# Side-chain swaps in an antibody Fv against Streptococcus acyl carrier protein

Target, acyl carrier protein from Streptococcus: MKDIEKYIKKQIYEISSIKISDHDYNKNLQDMGLDSMQFISLIVSLEEKYNFEFEDDMLVFSKMSSVNSIVKNIIKMKDVSR

Starting Fv, numbered sequentially along its heavy and light chains: VH: QVQLQESGPGLVKPSETLSLTCTVSGFSIENYPMHWVRQAPGKGLEWLGVILVGGLTFYNTPFTSRLTISVDTSKNQFSLKLSSVTAADTAVYYCARLDTGEETHWGQGTLVTVSS VL: EIVLTQSPDFQSVTPKEKVTITCRASQSVYSFLHWYQQKPDQSPKLLIKHASTLVSGIPSRFSGSGSGTDFTLTINSLEAEDAATYYCQQSASVPLTFGQGTKLEIK

The two are predicted to dock like this:
């Protein structure tokens, strides 16, 4: 869980230079400056890291708009793929 | 200095495949999403698609069945293939880096005419 | 797909006057709205990024404003060299989309 969070924060910074603090965990990433190309790059990096594929309808900000929501979806996907 | 240059045949017959190459200098294309944009004569700009770092592609909806974008990192080139062309595909074709977090760079554009 | 609608399609303008071009998005693009200038036989040139950030090297008479769905490009004191077609472009959603363009010419 904390490992997933740390990896997401690292990837967001590497992709966009956006630094995520504990204060920002539930903030909307588009409001913080993450555009569509950067969001997709983040999702692809997570799929590779954790060896699963998000469903096509999950590749939109409306489903995973914050670090917290991305963490929850990764945990959910790992539990289902067991 | 950064330079993008489109190259390929300026005339393509209907039903054939339009093929273009963008040659890039001044940065490594493996580090940036790279885009194709076109402009029919007298018309507006139309985004065709992108190839991401790592090779994943996204195409604009009307082109998903006909468009292929690919990369050759060893030559610092990326390419466009558009199959089954018609006169409606006559346009100036631009390659571009559209990263507005840093800088945008465009090729000079190349006119491709689809005609018998 | 996000449709960007510019207004006006065409405007003939006297030098030194203020010009306003609008861009309306069919859904929120947040601040991921960019403005380009294109002169005849040239590639597009970025003027304004992220709604309001002036690109280095672009004259200060150009400014951008707005967020969400309604955006404005302003040219304060039009110069003859500003005769061109202007496009808005969004990067909030794939596919990336452009407005239909606004052509400015000098009276």
């Amino acid at each position: 869980m904390k490992d997933i969070e740390k990896y997401i924060k690292k990837q967001i910074y590497e992709i966009s230079s956006i630094k995520i603090s504990d204060h920002d965990y539930n903030k909307n990433l588009q409001d913080m400056g993450l555009d569509s190309m950067q969001f997709i790059s983040l999702i692809v990096s997570l799929e590779e890291k954790y060896n699963f594929e998000f469903e096509d309808d999950m590749l939109v900000f409306s489903k995973m708009s914050s670090v917290n929501s991305i963490v929850k979806n990764i945990i959910k996907m790992k539990d289902v793929s067991r | 200095q950064v330079q993008l240059q489109e190259s390929g045949p300026g005339l393509v017959k209907p039903s054939e495949t339009l093929s273009l190459t963008c040659t890039v200098s001044g940065f490594s294309i493996e580090n940036y999403p790279m885009h194709w944009v076109r402009q029919a004569p007298g018309k507006g700009l139309e985004w065709l698609g992108v190839i991401l770092v790592g090779g994943l592609t996204f195409y604009n909806t009307p082109f998903t069945s006909r468009l292929t974008i690919s990369v050759d990192t060893s030559k610092n080139q990326f390419s466009l293939k558009l199959s089954s062309v018609t006169a409606a595909d006559t346009a100036v074709y631009y390659c571009a880096r559209l990263d507005t977090g840093e800088e945008t760079h465009w090729g000079q554009g190349t006119l491709v005419t689809v005609s018998s | 797909e996000i449709v960007l609608t510019q207004s006006p399609d065409f405007q003939s303008v006297t030098p030194k006057e203020k010009v306003t071009i609008t861009c309306r998005a069919s859904q929120s693009v947040y601040s991921f709205l960019h403005w380009y200038q294109q002169k005849p036989d040239q590639s597009p040139k970025l003027l304004i990024k992220h709604a309001s950030t002036l690109v280095s090297g672009i004259p200060s008479r150009f400014s951008g404003s707005g967020s969400g769905t309604d955006f404005t490009l302003t040219i304060n004191s039009l110069e003859a060299e500003d005769a061109a077609t202007y496009y808005c472009q969004q990067s909030a959603s794939v596919p990336l989309t452009f407005g239909q363009g606004t052509k400015l010419e000098i009276k």

Every structure and binding outcome here comes from prediction, and none is measured.

1. The starting Fv, the first parent sequence, has no reliable modelled position on the target, so its contacts are unknown. Where does light Y30S + light V94I, in CDR-L1 and CDR-L3, stand relative to it?

Result: Behind it in predicted binding. The mutant cannot be placed reliably either, and the effects of the two swaps cannot be separated.

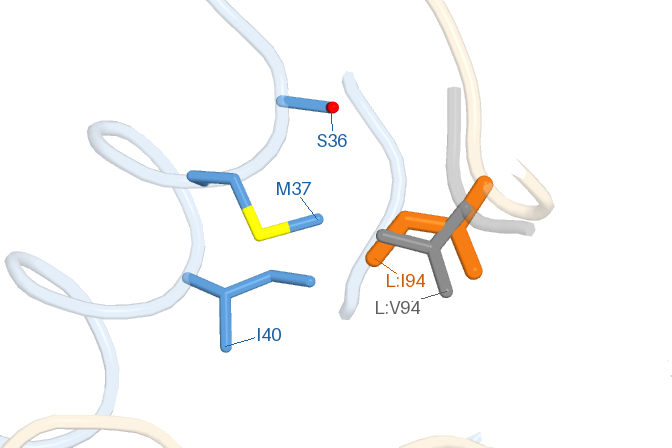
Light V94I with target Ser36, Met37 and Ile40, showing the old side chain in gray, the new in orange and target residues in blue. Only one of the repeated predictions is pictured each time, with dashes for its possible hydrogen bonds; the text counts only contacts that most of the models share.

2. Suppose heavy V50Y replaces a CDR-H2 valine whose partners are unknown. Is that an upgrade?

Result: No, a predicted downgrade. The larger ring may not fit, though the complex is too uncertain to confirm this.

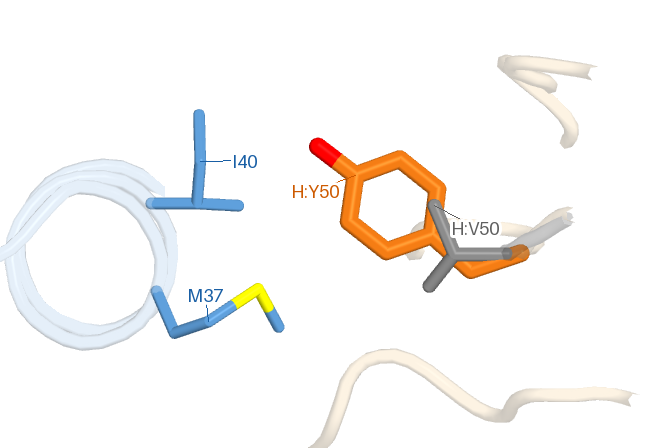
Heavy V50Y with target Met37 and Ile40, the old binder laid onto the new pose.

3. Light Val94 still has no assignable contacts. Is light V94T positive, negative or null for affinity?

Result: Negative, the prediction suggests. No dependable structure emerges, but threonine is about valine's size, so its added polarity may be the cost.

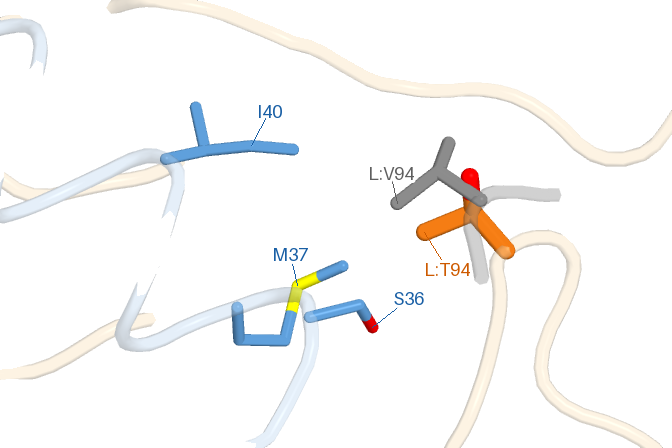
Light V94T with target Ser36, Met37 and Ile40.

4. How does light F32V + light A92Q, at CDR-L1 and CDR-L3 positions with unknown contacts, affect recognition of the target?

Result: Predicted recognition suffers. One swap removes a ring and the other adds polar bulk, but with the placement unresolved, neither can be singled out.

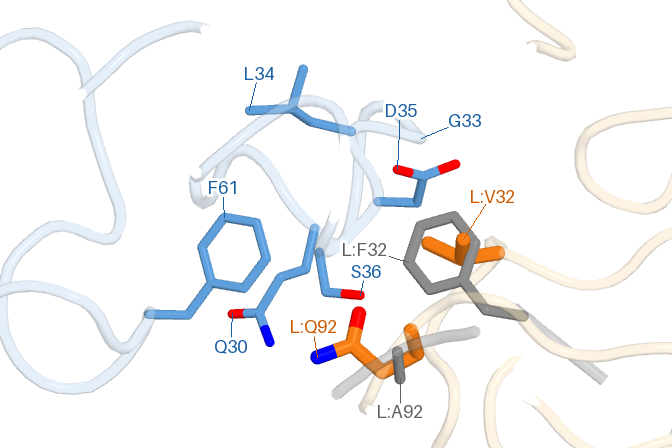
Light F32V + light A92Q with target Gln30, Gly33, Leu34, Asp35 and Ser36.

5. Heavy Gly101, in CDR-H3, has no side chain and no known partner. Is heavy G101K favourable?

Result: Yes, it is predicted to be favourable, and the mutant becomes the parent sequence. The complex is now well defined, with heavy Lys101 hydrogen bonding to the backbone of target Glu14 and resting against target Ile15 and Ser16. Lysine's reach and amino tip plausibly anchor the loop to this helix.

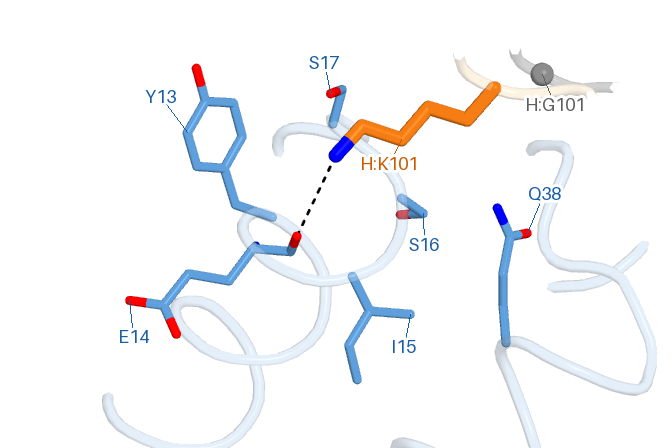
Heavy G101K with target Glu14, Ile15 and Ser16.

6. Heavy Glu30, in CDR-H1, makes no consistent target contact. Would heavy E30R leave the Fv binding any differently?

Result: Yes, more strongly in the model, and the swap is kept. Heavy Arg30 has no lasting partner either, so contacts do not explain the gain. Reversing the charge may improve longer-range attraction to acidic target residues.

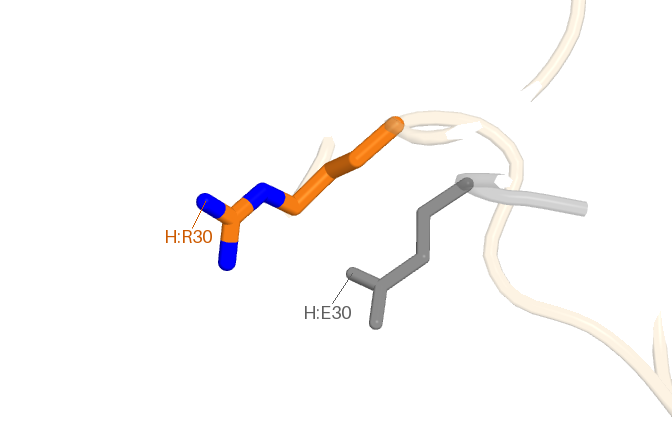
Heavy E30R, with no target residue close enough to draw.

7. Light Phe32 lies against target Gln30, Gly33, Leu34 and Asp35, while light Ala92 grazes target Gln30 and Ser36. Where does light F32Y + light A92T stand relative to the parent sequence?

Result: Far behind it in predicted binding. The Fv loses its defined placement. Both swaps add a hydroxyl and some bulk, and either could crowd this target loop.

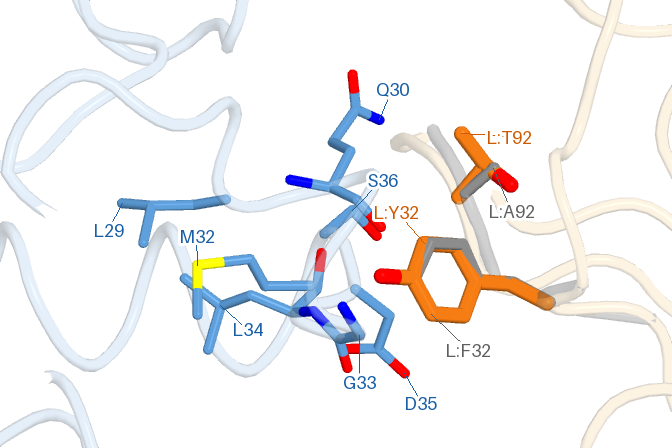
Light F32Y + light A92T laid onto the earlier design's pose, with target Gln30, Gly33, Leu34, Asp35 and Ser36.

8. Heavy Lys101 bonds to the backbone of target Glu14 and touches target Ser16, while light Val94 brushes target Ser36, Met37 and Ile40. Would heavy K101H + light V94T be an upgrade?

Result: No, a large predicted downgrade. Heavy His101 contacts and hydrogen bonds to target Gln38 instead, and light Thr94 no longer reaches target Ile40. Light Ser91 also loses its hydrogen bond and packing with target Asp35. Histidine may be too short to replace lysine, but light V94T is unfavourable alone and may share the blame.

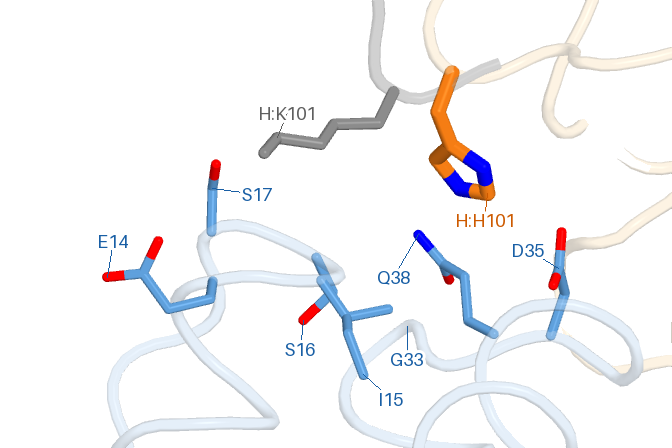
Heavy K101H with target Glu14, Ser16, Asp35 and Gln38.

9. Heavy Gly54, in CDR-H2, just reaches target Glu48. Light Tyr30 hydrogen bonds to target Gln30 and lies against it and Asp31. Is heavy G54V + light Y30N positive, negative or null for affinity?

Result: Positive, by prediction, and both swaps carry forward. Heavy Val54 only grazes target Glu48, while light Asn30 loses the hydrogen bond and merely skims target Gln30 and Asp31. These contacts do not account for the gain, and neither swap can claim it alone.

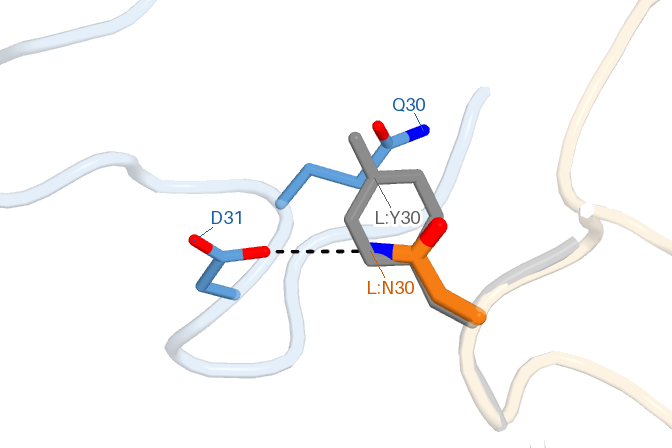
Light Y30N with target Gln30 and Asp31.

10. Light Phe32 covers target Gln30 and Gly33 to Asp35. Light Ser91, in CDR-L3, touches and hydrogen bonds to target Asp35, and its backbone bonds to target Ser36. What does light F32Y + light S91R do to recognition?

Result: Predicted recognition suffers badly, and no trustworthy complex remains. Arginine may be too large for serine's close polar contacts, though the tyrosine, shared with mutant 7, could also be responsible.

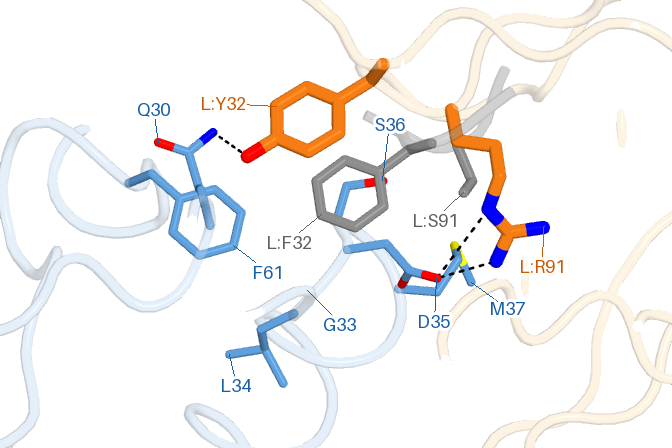
Light F32Y + light S91R with target Gln30, Gly33, Leu34, Asp35 and Ser36.

11. Heavy Val53, in CDR-H2, has only glancing contact with target Glu48, as does light Asn30 with target Gln30 and Asp31. Is heavy V53H + light N30Y a favourable change?

Result: Yes, favourable in the model, and this becomes the parent sequence. Heavy His53 meets target Glu48 and hydrogen bonds to it, the restored light Tyr30 does likewise with target Gln30, and heavy Pro33 gains contact with target Met37. Histidine can donate a hydrogen bond to a carboxylate, unlike valine, which may help, but the swaps are not tested separately.

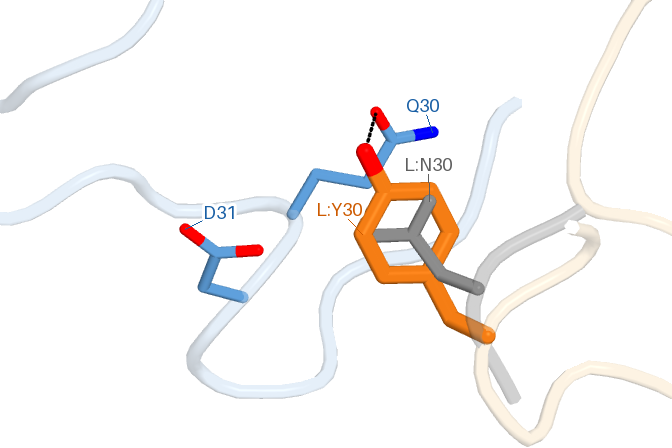
Light N30Y with target Gln30 and Asp31.

12. Light Phe32 still rests on target Gln30, Gly33, Leu34 and Asp35. Would light F32R bind any differently from the parent sequence?

Result: Yes, it is expected to bind far more weakly. The Fv no longer settles into a clear position. A flexible, charged side chain probably cannot replace the compact nonpolar surface against this loop, even with an aspartate nearby.

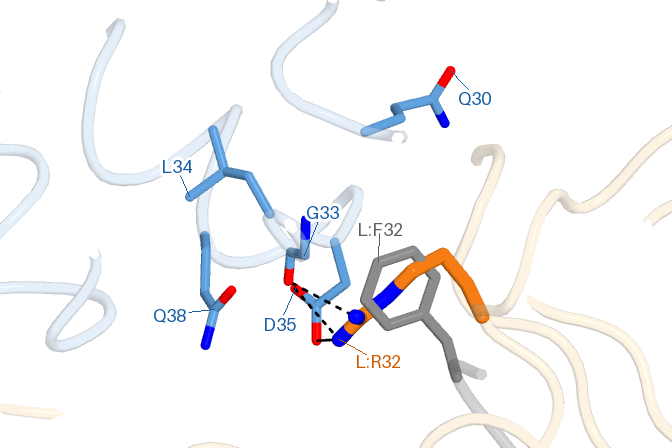
Light F32R with target Gln30, Gly33, Leu34, Asp35 and Gln38.

13. Light F32I replaces the same ring over target Gln30 and Gly33 to Asp35. Where does this mutant stand?

Result: Level with the parent sequence in predicted binding, so phenylalanine stays. Light Ile32 retains every partner except target Leu34. Light Tyr30 gains contact with target Asp31, while heavy His53 and Val54 lose their packing against target Glu48. A sizeable hydrophobic side chain seems sufficient here, without aromaticity.

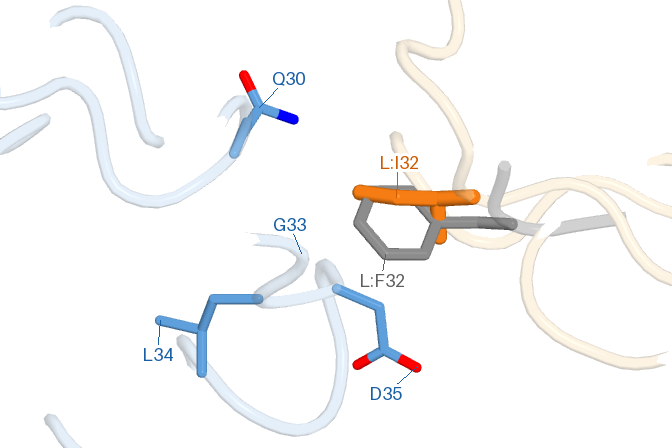
Light F32I with target Gln30, Gly33, Leu34 and Asp35.

14. Light Tyr30 sits against target Gln30 and hydrogen bonds to it. Suppose light Y30L is swapped in: is that an upgrade?

Result: No, the prediction is more of a wash, and tyrosine stays. Light Leu30 keeps the contact without the hydrogen bond, suggesting that the bond is dispensable.

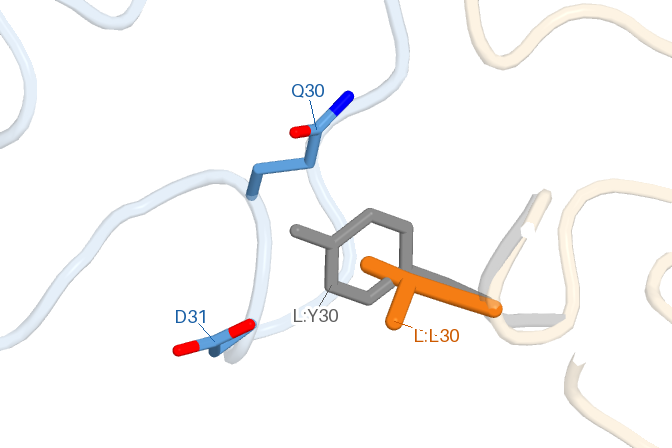
Light Y30L with target Gln30 and Asp31.

15. Heavy Pro33, in CDR-H1, nestles against target Met37. How does heavy P33Y rate for affinity: positive, negative or null?

Result: Strongly negative, as computed, and the binding geometry becomes uncertain. Heavy His35 and Val50 also border that methionine in the parent sequence, so tyrosine may overfill the space. Losing proline could also reshape the loop.

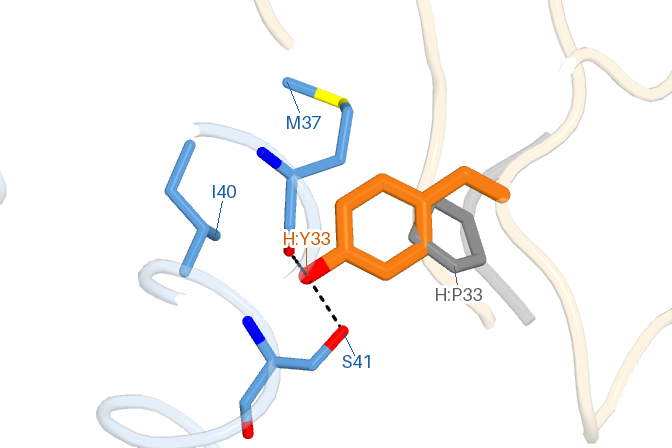
Heavy P33Y with target Met37, Ile40 and Ser41.

The best design overall is mutant 11, which differs from the start by heavy E30R + V53H + G54V + G101K. It is predicted to bind far better, with a confidently modelled interface.

Its sequence: VH: QVQLQESGPGLVKPSETLSLTCTVSGFSIRNYPMHWVRQAPGKGLEWLGVILHVGLTFYNTPFTSRLTISVDTSKNQFSLKLSSVTAADTAVYYCARLDTKEETHWGQGTLVTVSS VL: EIVLTQSPDFQSVTPKEKVTITCRASQSVYSFLHWYQQKPDQSPKLLIKHASTLVSGIPSRFSGSGSGTDFTLTINSLEAEDAATYYCQQSASVPLTFGQGTKLEIK

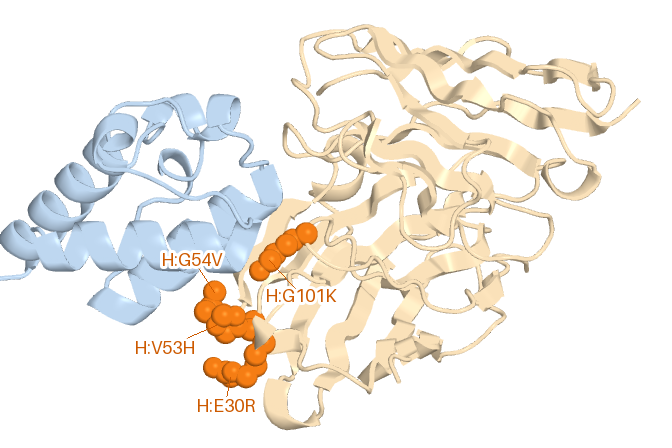
The whole final complex, with the target pale blue, the binder pale orange and side chains that differ from the start as orange spheres.

The predictions favour a largely hydrophobic heavy-chain surface: heavy Pro33, His35 and Val50 around target Met37, heavy Leu52, Val54 and Phe58 along target Ile40 and Val44, and heavy Leu56 against target Leu59. They also favour hydrogen-bond donors, a long lysine at heavy 101 for the backbone of target Glu14 and probably histidine at heavy 53 for target Glu48. Arginine is preferred to glutamate at heavy 30, despite having no steady contact.

On the light chain, they favour phenylalanine or isoleucine at position 32 over the target's Gly33 to Asp35 loop. Small light Ser91 and Ala92 supply hydrogen bonds, the first to target Asp35 and Ser36, the second through its backbone to target Gln30. Light 30 is more tolerant, accepting tyrosine or leucine.

The swaps the predictions most clearly disfavour are tyrosine at heavy 33 or 50, arginine at light 32 and threonine at light 94. Light Tyr32, light Arg91, larger residues at light 92 and heavy His101 are also suspect, though the evidence against them comes only from paired swaps.